The starting design is a nanobody directed at an HSF-type DNA-binding domain-containing protein from Brassicaceae.

Starting design: QVQLQESGGGLVQAGGSLRLSCAASGNTSSINWMGWYRQAPGKEREFVAGISGDHINYADSVKGRFTISRDNAKNTVYLQMNSLKPEDTAVYYCAAFVLADEKFYWGQGTQVTVSS

Target: MKLENFPIGLHFFYRGIYRAVDDPSTDSIISWGKNNKSFIIWNAGEFLANILTNCRAMVCDDFKEFYSKLKEYGFVKISGEHRMEFGHKYFVRGRPDLLRKMQAKSHARSRRICFAAKQARERKLANGLDLLRIG

Here is the predicted structure of the unmutated complex.
């Protein structure tokens, strides 16, 4: 499906963030910034515990990986504020259609790298999941 | 490089109060968020309260009874726990998030026991 069918690895991340930010039930943890072109993580503890680790759509195991992907794909930390706010010109409230422009701008350059990383992650998860789920 | 030390736990009767403290040391100017979690026997660790700048959050189970506050001069976060109930019995952990380090730091925990 066009709007929700992003390349492997990239669409999970953008879609996952957008859904978490746009969901009013999580506004106390993560929400839109005042200009509707940024998001704010208000509660890093709950974000890690209940959003980041439970949302497989973002394909992130910890905050370090999450922040690395934010930087890789062009999100910028909004300076001059002491809170954790990040923005991107194509990450806009009410415009989920623009998310594909984020992937299109970086898609060809990073496609080979993302595919190799995703394959390695899937192998590690499959091996660890078999062992850990039995225990 | 942040170290956290909790204090203020103990045994208290139901309906009573306790105040927990969490003193931060090390690179404290880089802390973006501080908060409290708790873990009861046989349960998963759960969020209790958090503070980042002026933004404060509480778990629904403690809202109205617990108050988080911060003393920036002492790099210390407090959890005032009022109207304590037996289900508040747990080990309480302080946590701090440092974006520059891309990681959470945890204290060793302090036991709170509420007897009926």
């Amino acid at each position: 499906m066009k709007l929700e069918n992003f390349p492997i690895g990239l669409h999970f991340f953008y879609r996952g963030i957008y859904r978490a930010v746009d969901d009013p039930s999580t506004d106390s943890i993560i929400s839109w910034g005042k200009n509707n072109k940024s998001f704010i993580i208000w509660n890093a503890g709950e974000f890690l515990a209940n959003i980041l680790t439970n949302c497989r759509a973002m394909v992130c195991d910890d905050f370090k990986e999450f922040y690395s992907k934010l930087k890789e794909y062009g999100f910028v930390k909004i300076s001059g504020e002491h809170r954790m706010e990040f923005g991107h010109k194509y990450f806009v409230r009410g415009r989920p259609d623009l998310l594909r422009k984020m992937q299109a701008k970086s898609h060809a350059r990073s496609r080979r790298i993302c595919f190799a990383a995703k394959q390695a992650r899937e192998r590690k998860l499959a091996n660890g999941l078999d062992l850990l789920r039995i225990g | 490089q942040v170290q956290l030390q909790e204090s203020g736990g103990g045994l208290v009767q139901a309906g009573g109060s306790l105040r927990l403290s969490c003193a931060a040391s090390g690179n404290t100017s880089s802390i973006n968020w501080m908060g409290w979690y708790r873990q009861a026997p046989g349960k998963e660790r759960e969020f209790v309260a958090g503070i980042s700048g002026d933004h404060i959050n509480y778990a629904d189970s403690v809202k109205g009874r617990f108050t988080i506050s911060r003393d920036n001069a002492k790099n210390t976060v407090y959890l005032q726990m009022n109207s304590l109930k037996p289900e508040d019995t747990a080990v309480y952990y302080c946590a701090a998030f440092v974006l520059a380090d891309e990681k959470f730091y945890w204290g060793q925990g302090t036991q709170v026991t509420v007897s009926s």

Every structure and binding outcome here is computed, and none is measured. Residues are numbered sequentially along each chain, not by an antibody scheme.

The binder's W33 (CDR1) and framework residues Y37 and F47 gather around target residues N43 to E46. In CDR3, F97, L99 and F104 cover a largely hydrophobic surface that includes the target's A44, L48, F63 and Y67, while CDR2 lies beside target S28 and W42. This is the first working design.

Q: Is H55R predicted to improve or worsen binding?

A: It worsens predicted binding greatly. H55, in CDR2, rests against target W42, and with arginine there the binder has no reliable placement. A long, charged chain may be a poor substitute for a compact ring beside tryptophan.

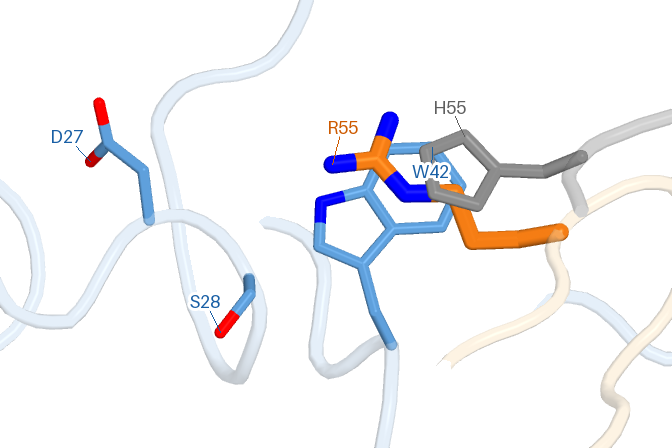
H55R near target D27, S28 and W42, with the old side chain gray, the new one orange and target residues blue. Each close-up shows one of several predicted models, with close polar atoms joined by dashes; the text follows the consensus of the predictions, so the two can differ.

Q: Does E102R cost any predicted binding?

A: Yes, predicted binding is lost. E102, in CDR3, lies against target K64 and Y67 and forms a salt bridge with K71. The mutant's pose is uncertain, but reversing the charge beside two lysines plausibly turns attraction into repulsion.

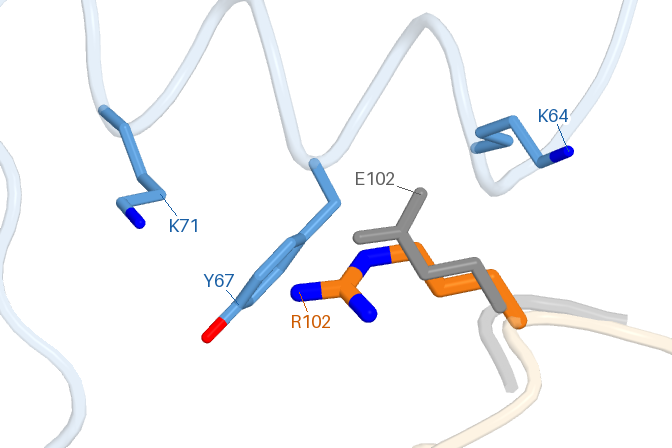
E102R with target K64, Y67 and K71.

Q: Does H55P leave modelled binding unchanged?

A: No, modelled binding falls sharply, and no dependable pose emerges. Proline, like arginine, removes the aromatic ring that meets target W42, which may explain both results. It could also distort CDR2.

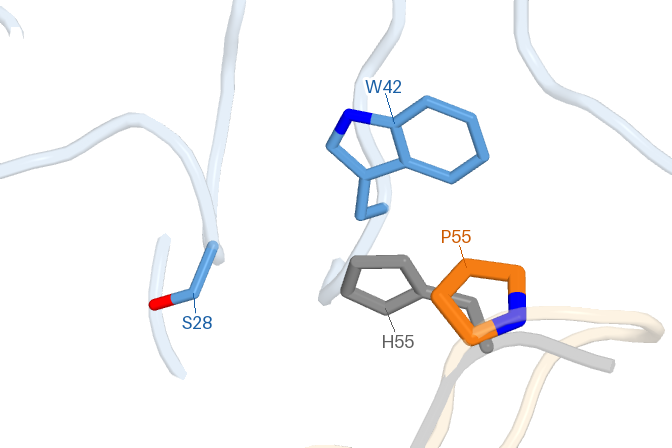
H55P beside target S28 and W42.

Q: Should we expect F104Y to improve or worsen binding?

A: Expected binding is far worse. F104, in CDR3, touches A44, G45 and L48 on a target helix. The mutant cannot be placed with confidence, perhaps because this nonpolar spot does not accommodate an added hydroxyl.

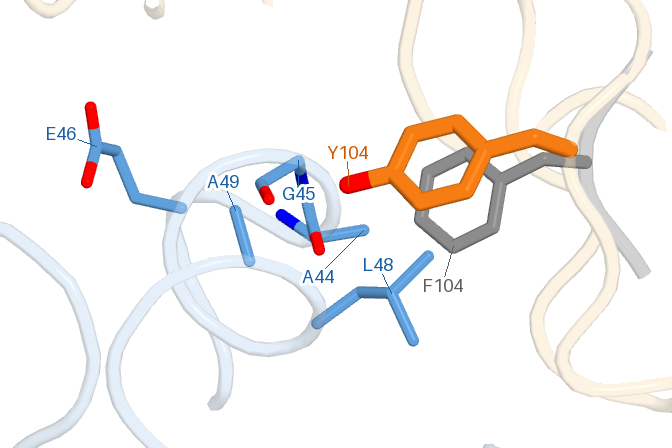
F104Y laid onto the earlier pose, with target A44, G45 and L48.

Q: Does F97Y cost anything in computed binding?

A: Yes, much computed binding is lost. F97, in CDR3, nestles among target A44, F63 and M84, whereas the tyrosine version finds no convincing fit. Burying a hydroxyl without a hydrogen-bond partner is costly, and that is a likely cause.

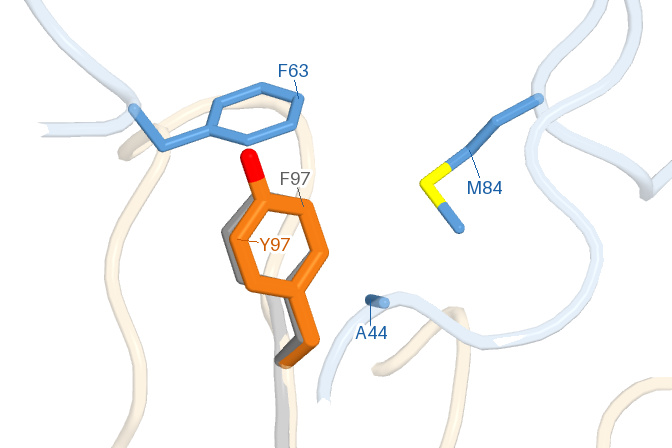
F97Y laid onto the earlier pose, with target A44, F63 and M84.

Q: Is predicted binding the same after F104V?

A: No, predicted binding drops steeply, leaving no trustworthy pose. Valine is hydrophobic but short and branched near the backbone, so it may not reach target L48 as phenylalanine does.

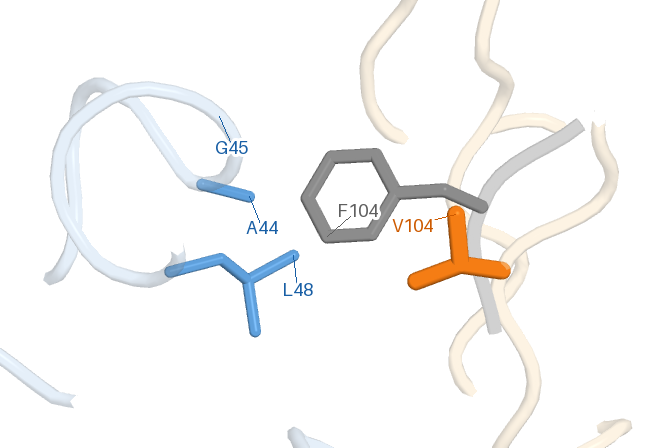
F104V facing target A44, G45 and L48.

Q: Does S52Q help or harm modelled binding?

A: It improves modelled binding. S52, in CDR2, only grazes target W42. Glutamine lies against that residue and hydrogen-bonds to the target backbone at I41, W42 and M84, so its longer reach probably accounts for the gain. Binder N32 also gains a hydrogen bond to the backbone of target H82, and binder H55 now touches target S28. S52Q joins the working design.

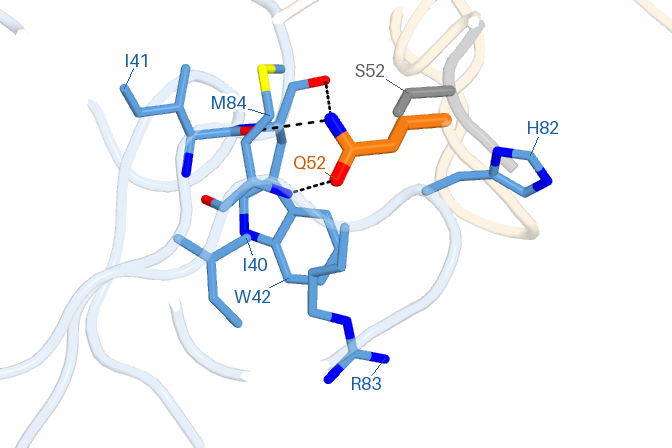
S52Q among target I41, W42, H82, R83 and M84.

Q: Is there a predicted cost to K103E?

A: No, it gains predicted binding. K103, in CDR3, has no lasting contact with the target, while glutamate forms a salt bridge with target K64. Complementing that lysine appears to outweigh the loss of the contact between binder H55 and target S28. The mutation is kept alongside S52Q.

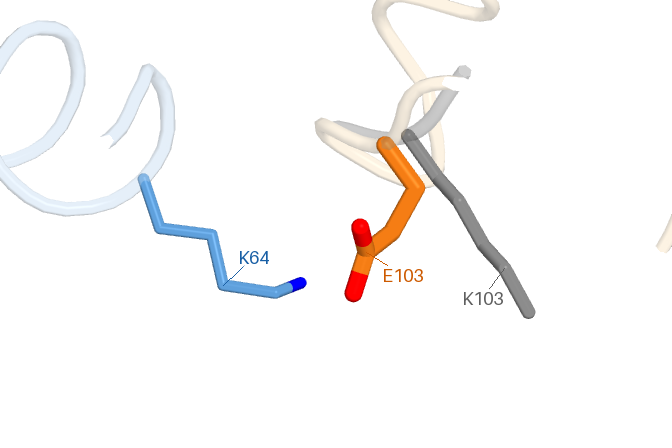
K103E with target K64.

Q: Does E102I leave computed binding unchanged?

A: No, computed binding goes down. Isoleucine contacts target F63, K64 and Y67 but cannot form the salt bridge to K71, and binder L99 loses touch with target F63. Together with E102R, this suggests that the negative charge matters here.

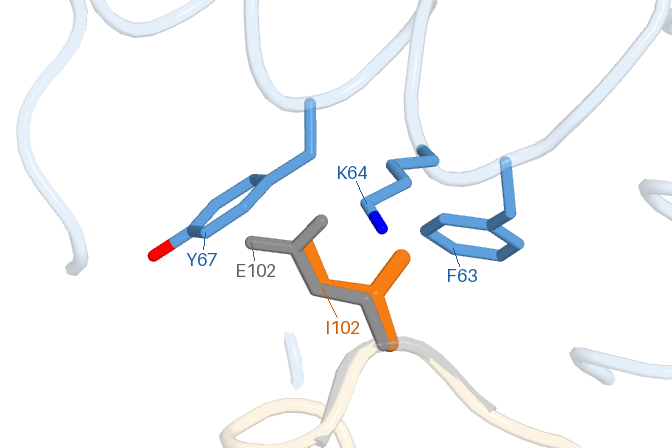
E102I with target F63, K64 and Y67, the old binder laid onto the new pose.

Q: Is F104P expected to strengthen or weaken binding?

A: Expected binding is much weaker, and the pose is unresolved. Proline probably cannot cover target L48 as phenylalanine does, and its ring may also force an unsuitable bend in CDR3.

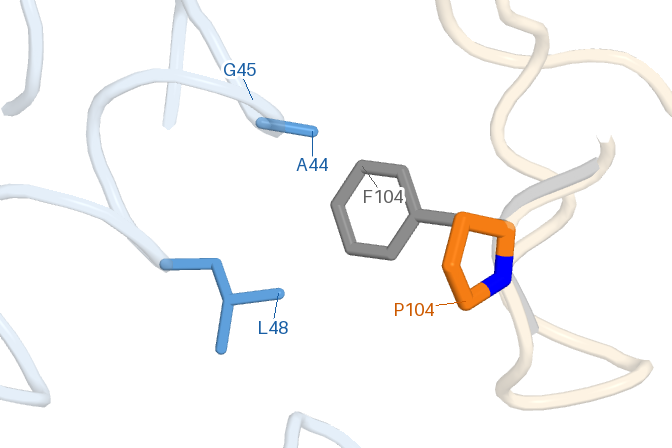
F104P laid onto the earlier pose, with target A44, G45 and L48.

Q: Does N32G sacrifice any modelled binding?

A: Yes, modelled binding declines. N32, in CDR1, hydrogen-bonds to the backbone of target H82 and leans on M84. Glycine merely brushes H82, and binder Q52 loses its bond to the backbone of target M84. The asparagine seems to help hold this target loop against the binder.

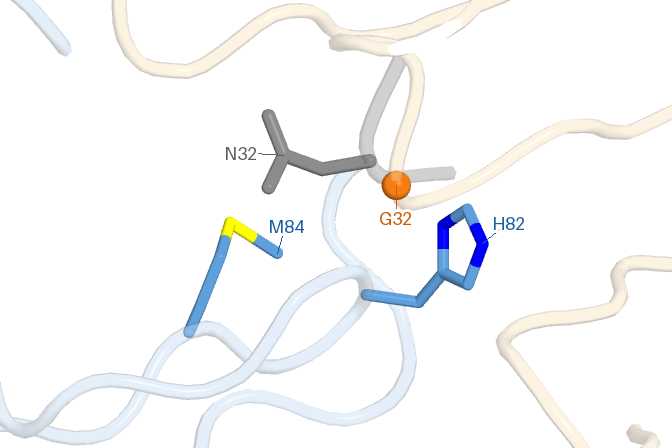
N32G beside target H82 and M84.

Q: Does predicted binding stay level with F104L?

A: No, predicted binding goes up. Leucine keeps the contact with target L48 and gives up those with A44 and G45, so the contacts alone do not explain the gain. It may offer a better nonpolar fit, reaching farther than valine or proline with less bulk than an aromatic ring. F104L joins S52Q and K103E in the working design.

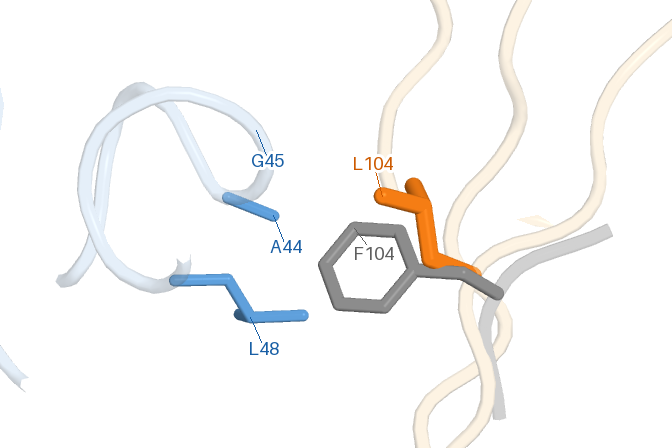
F104L facing target A44, G45 and L48.

Q: Does N32R improve or worsen computed binding?

A: It worsens computed binding severely. Arginine hydrogen-bonds to the backbone of target E81, replacing asparagine's contacts with H82 and M84. Binder W33 gains a hydrogen bond to target N43, and binder Q52 gains bonds to the target backbone at A44 and H82. However, the binder's I31 loses its backbone bond to target H82, and its Y37 and L99 lose packing against target G45 and F63, respectively. The longer side chain may shift the whole interface at a cost the new bonds cannot repay.

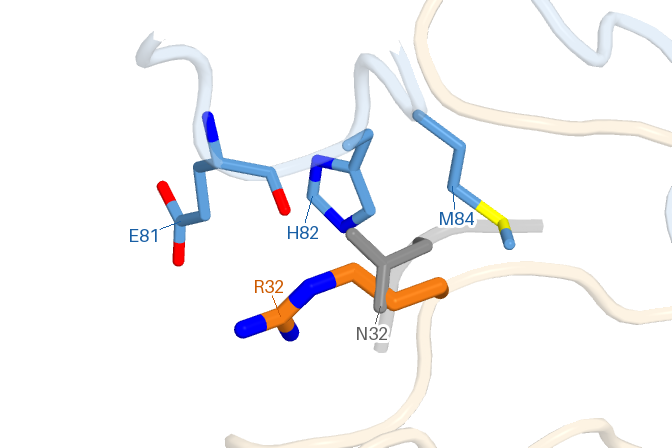
N32R with target E81, H82 and M84.

Q: Does S29T cost any predicted binding?

A: No, predicted binding roughly holds. S29, in CDR1, only skims target H82, and threonine makes no persistent contact. Binder Q52 picks up a bond to the backbone of target W42 without evident benefit. The working design keeps serine.

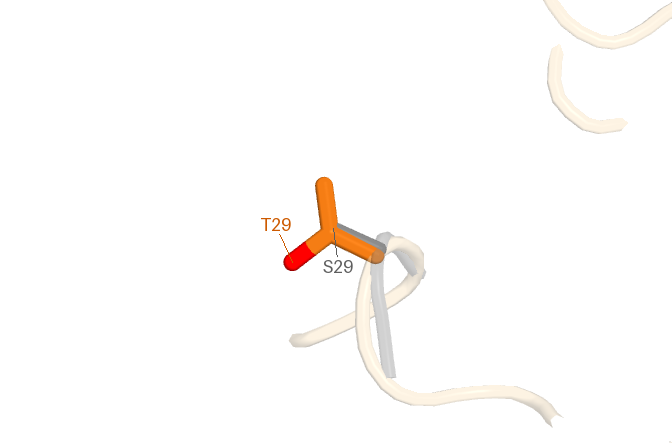
S29T, with no target residue close enough to draw.

Q: Does S29A leave modelled binding unchanged?

A: Yes, modelled binding is about the same. Alanine also stays clear of the target, suggesting that serine's faint contact with target H82 contributes little. The mutation is not carried forward.

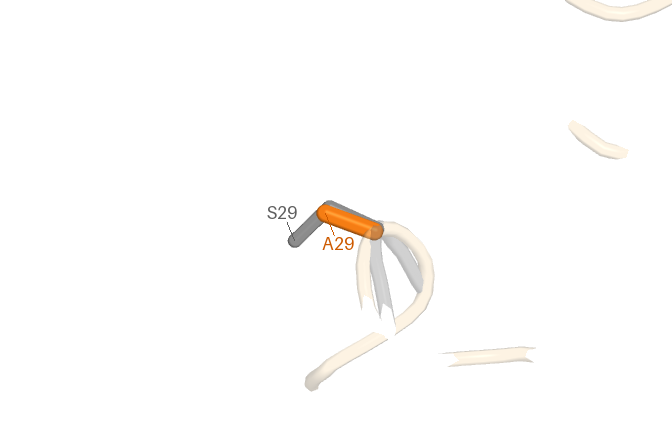
S29A, with no target residue near enough to show.

Q: Is N57L predicted to improve or worsen binding?

A: It worsens predicted binding. N57, in CDR2, hydrogen-bonds to the backbone of target S28, whereas leucine simply rests against S28 and N43. Binder W33 gains a bond to target N43, but binder N32 loses its bond to target H82. This polar site seems better served by an amide than by a hydrocarbon.

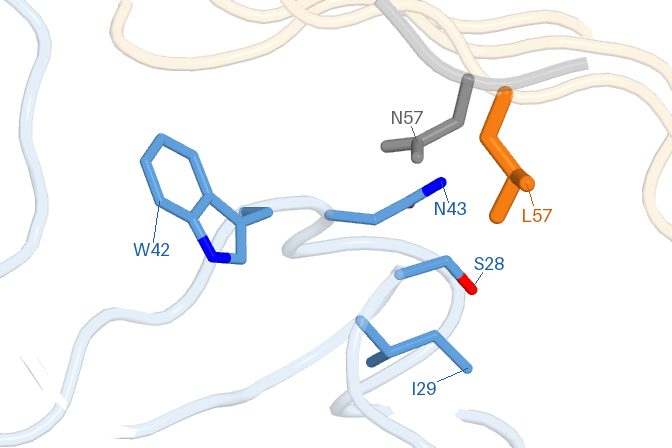
N57L among target S28, I29, W42 and N43.

The best design overall carries S52Q, K103E and F104L. It is predicted to bind far better than the starting design, and its interface is modelled with confidence.

Final design: QVQLQESGGGLVQAGGSLRLSCAASGNTSSINWMGWYRQAPGKEREFVAGIQGDHINYADSVKGRFTISRDNAKNTVYLQMNSLKPEDTAVYYCAAFVLADEELYWGQGTQVTVSS

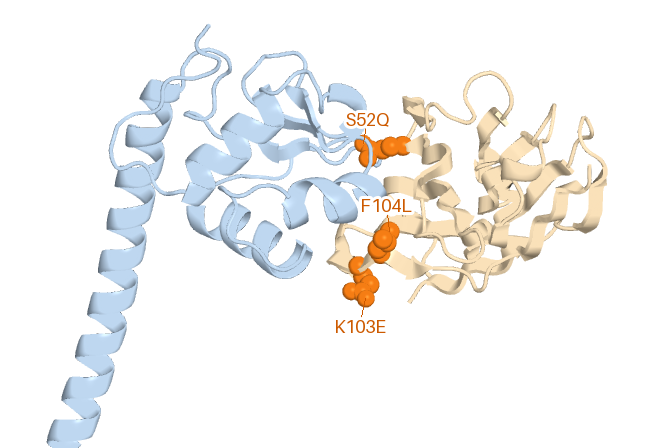
The whole final complex, with the target pale blue, the binder pale orange and the side chains changed by S52Q, K103E and F104L as orange spheres.

Against this target, the predictions favor a nonpolar CDR3 core: F97 against target A44, L48, F63 and M84, L99 against target F63, Y67 and F86, and leucine at binder position 104 against target L48. Beside that core they favor acidic side chains, with E102 and E103 pairing with target K71 and K64. They also favor amides that reach the target backbone, namely the binder's N32, Q52 and N57, and histidine at binder position 55 against target W42. The binder's W33, Y37 and F47 cover target N43 to E46, though they, like L99, are untested by mutation.

On the binder, the predictions argue against tyrosine at 97 or 104, valine or proline at 104, arginine or proline at 55, removing the negative charge at 102, and giving up the asparagines at 32 and 57. Small substitutions at position 29 make little predicted difference.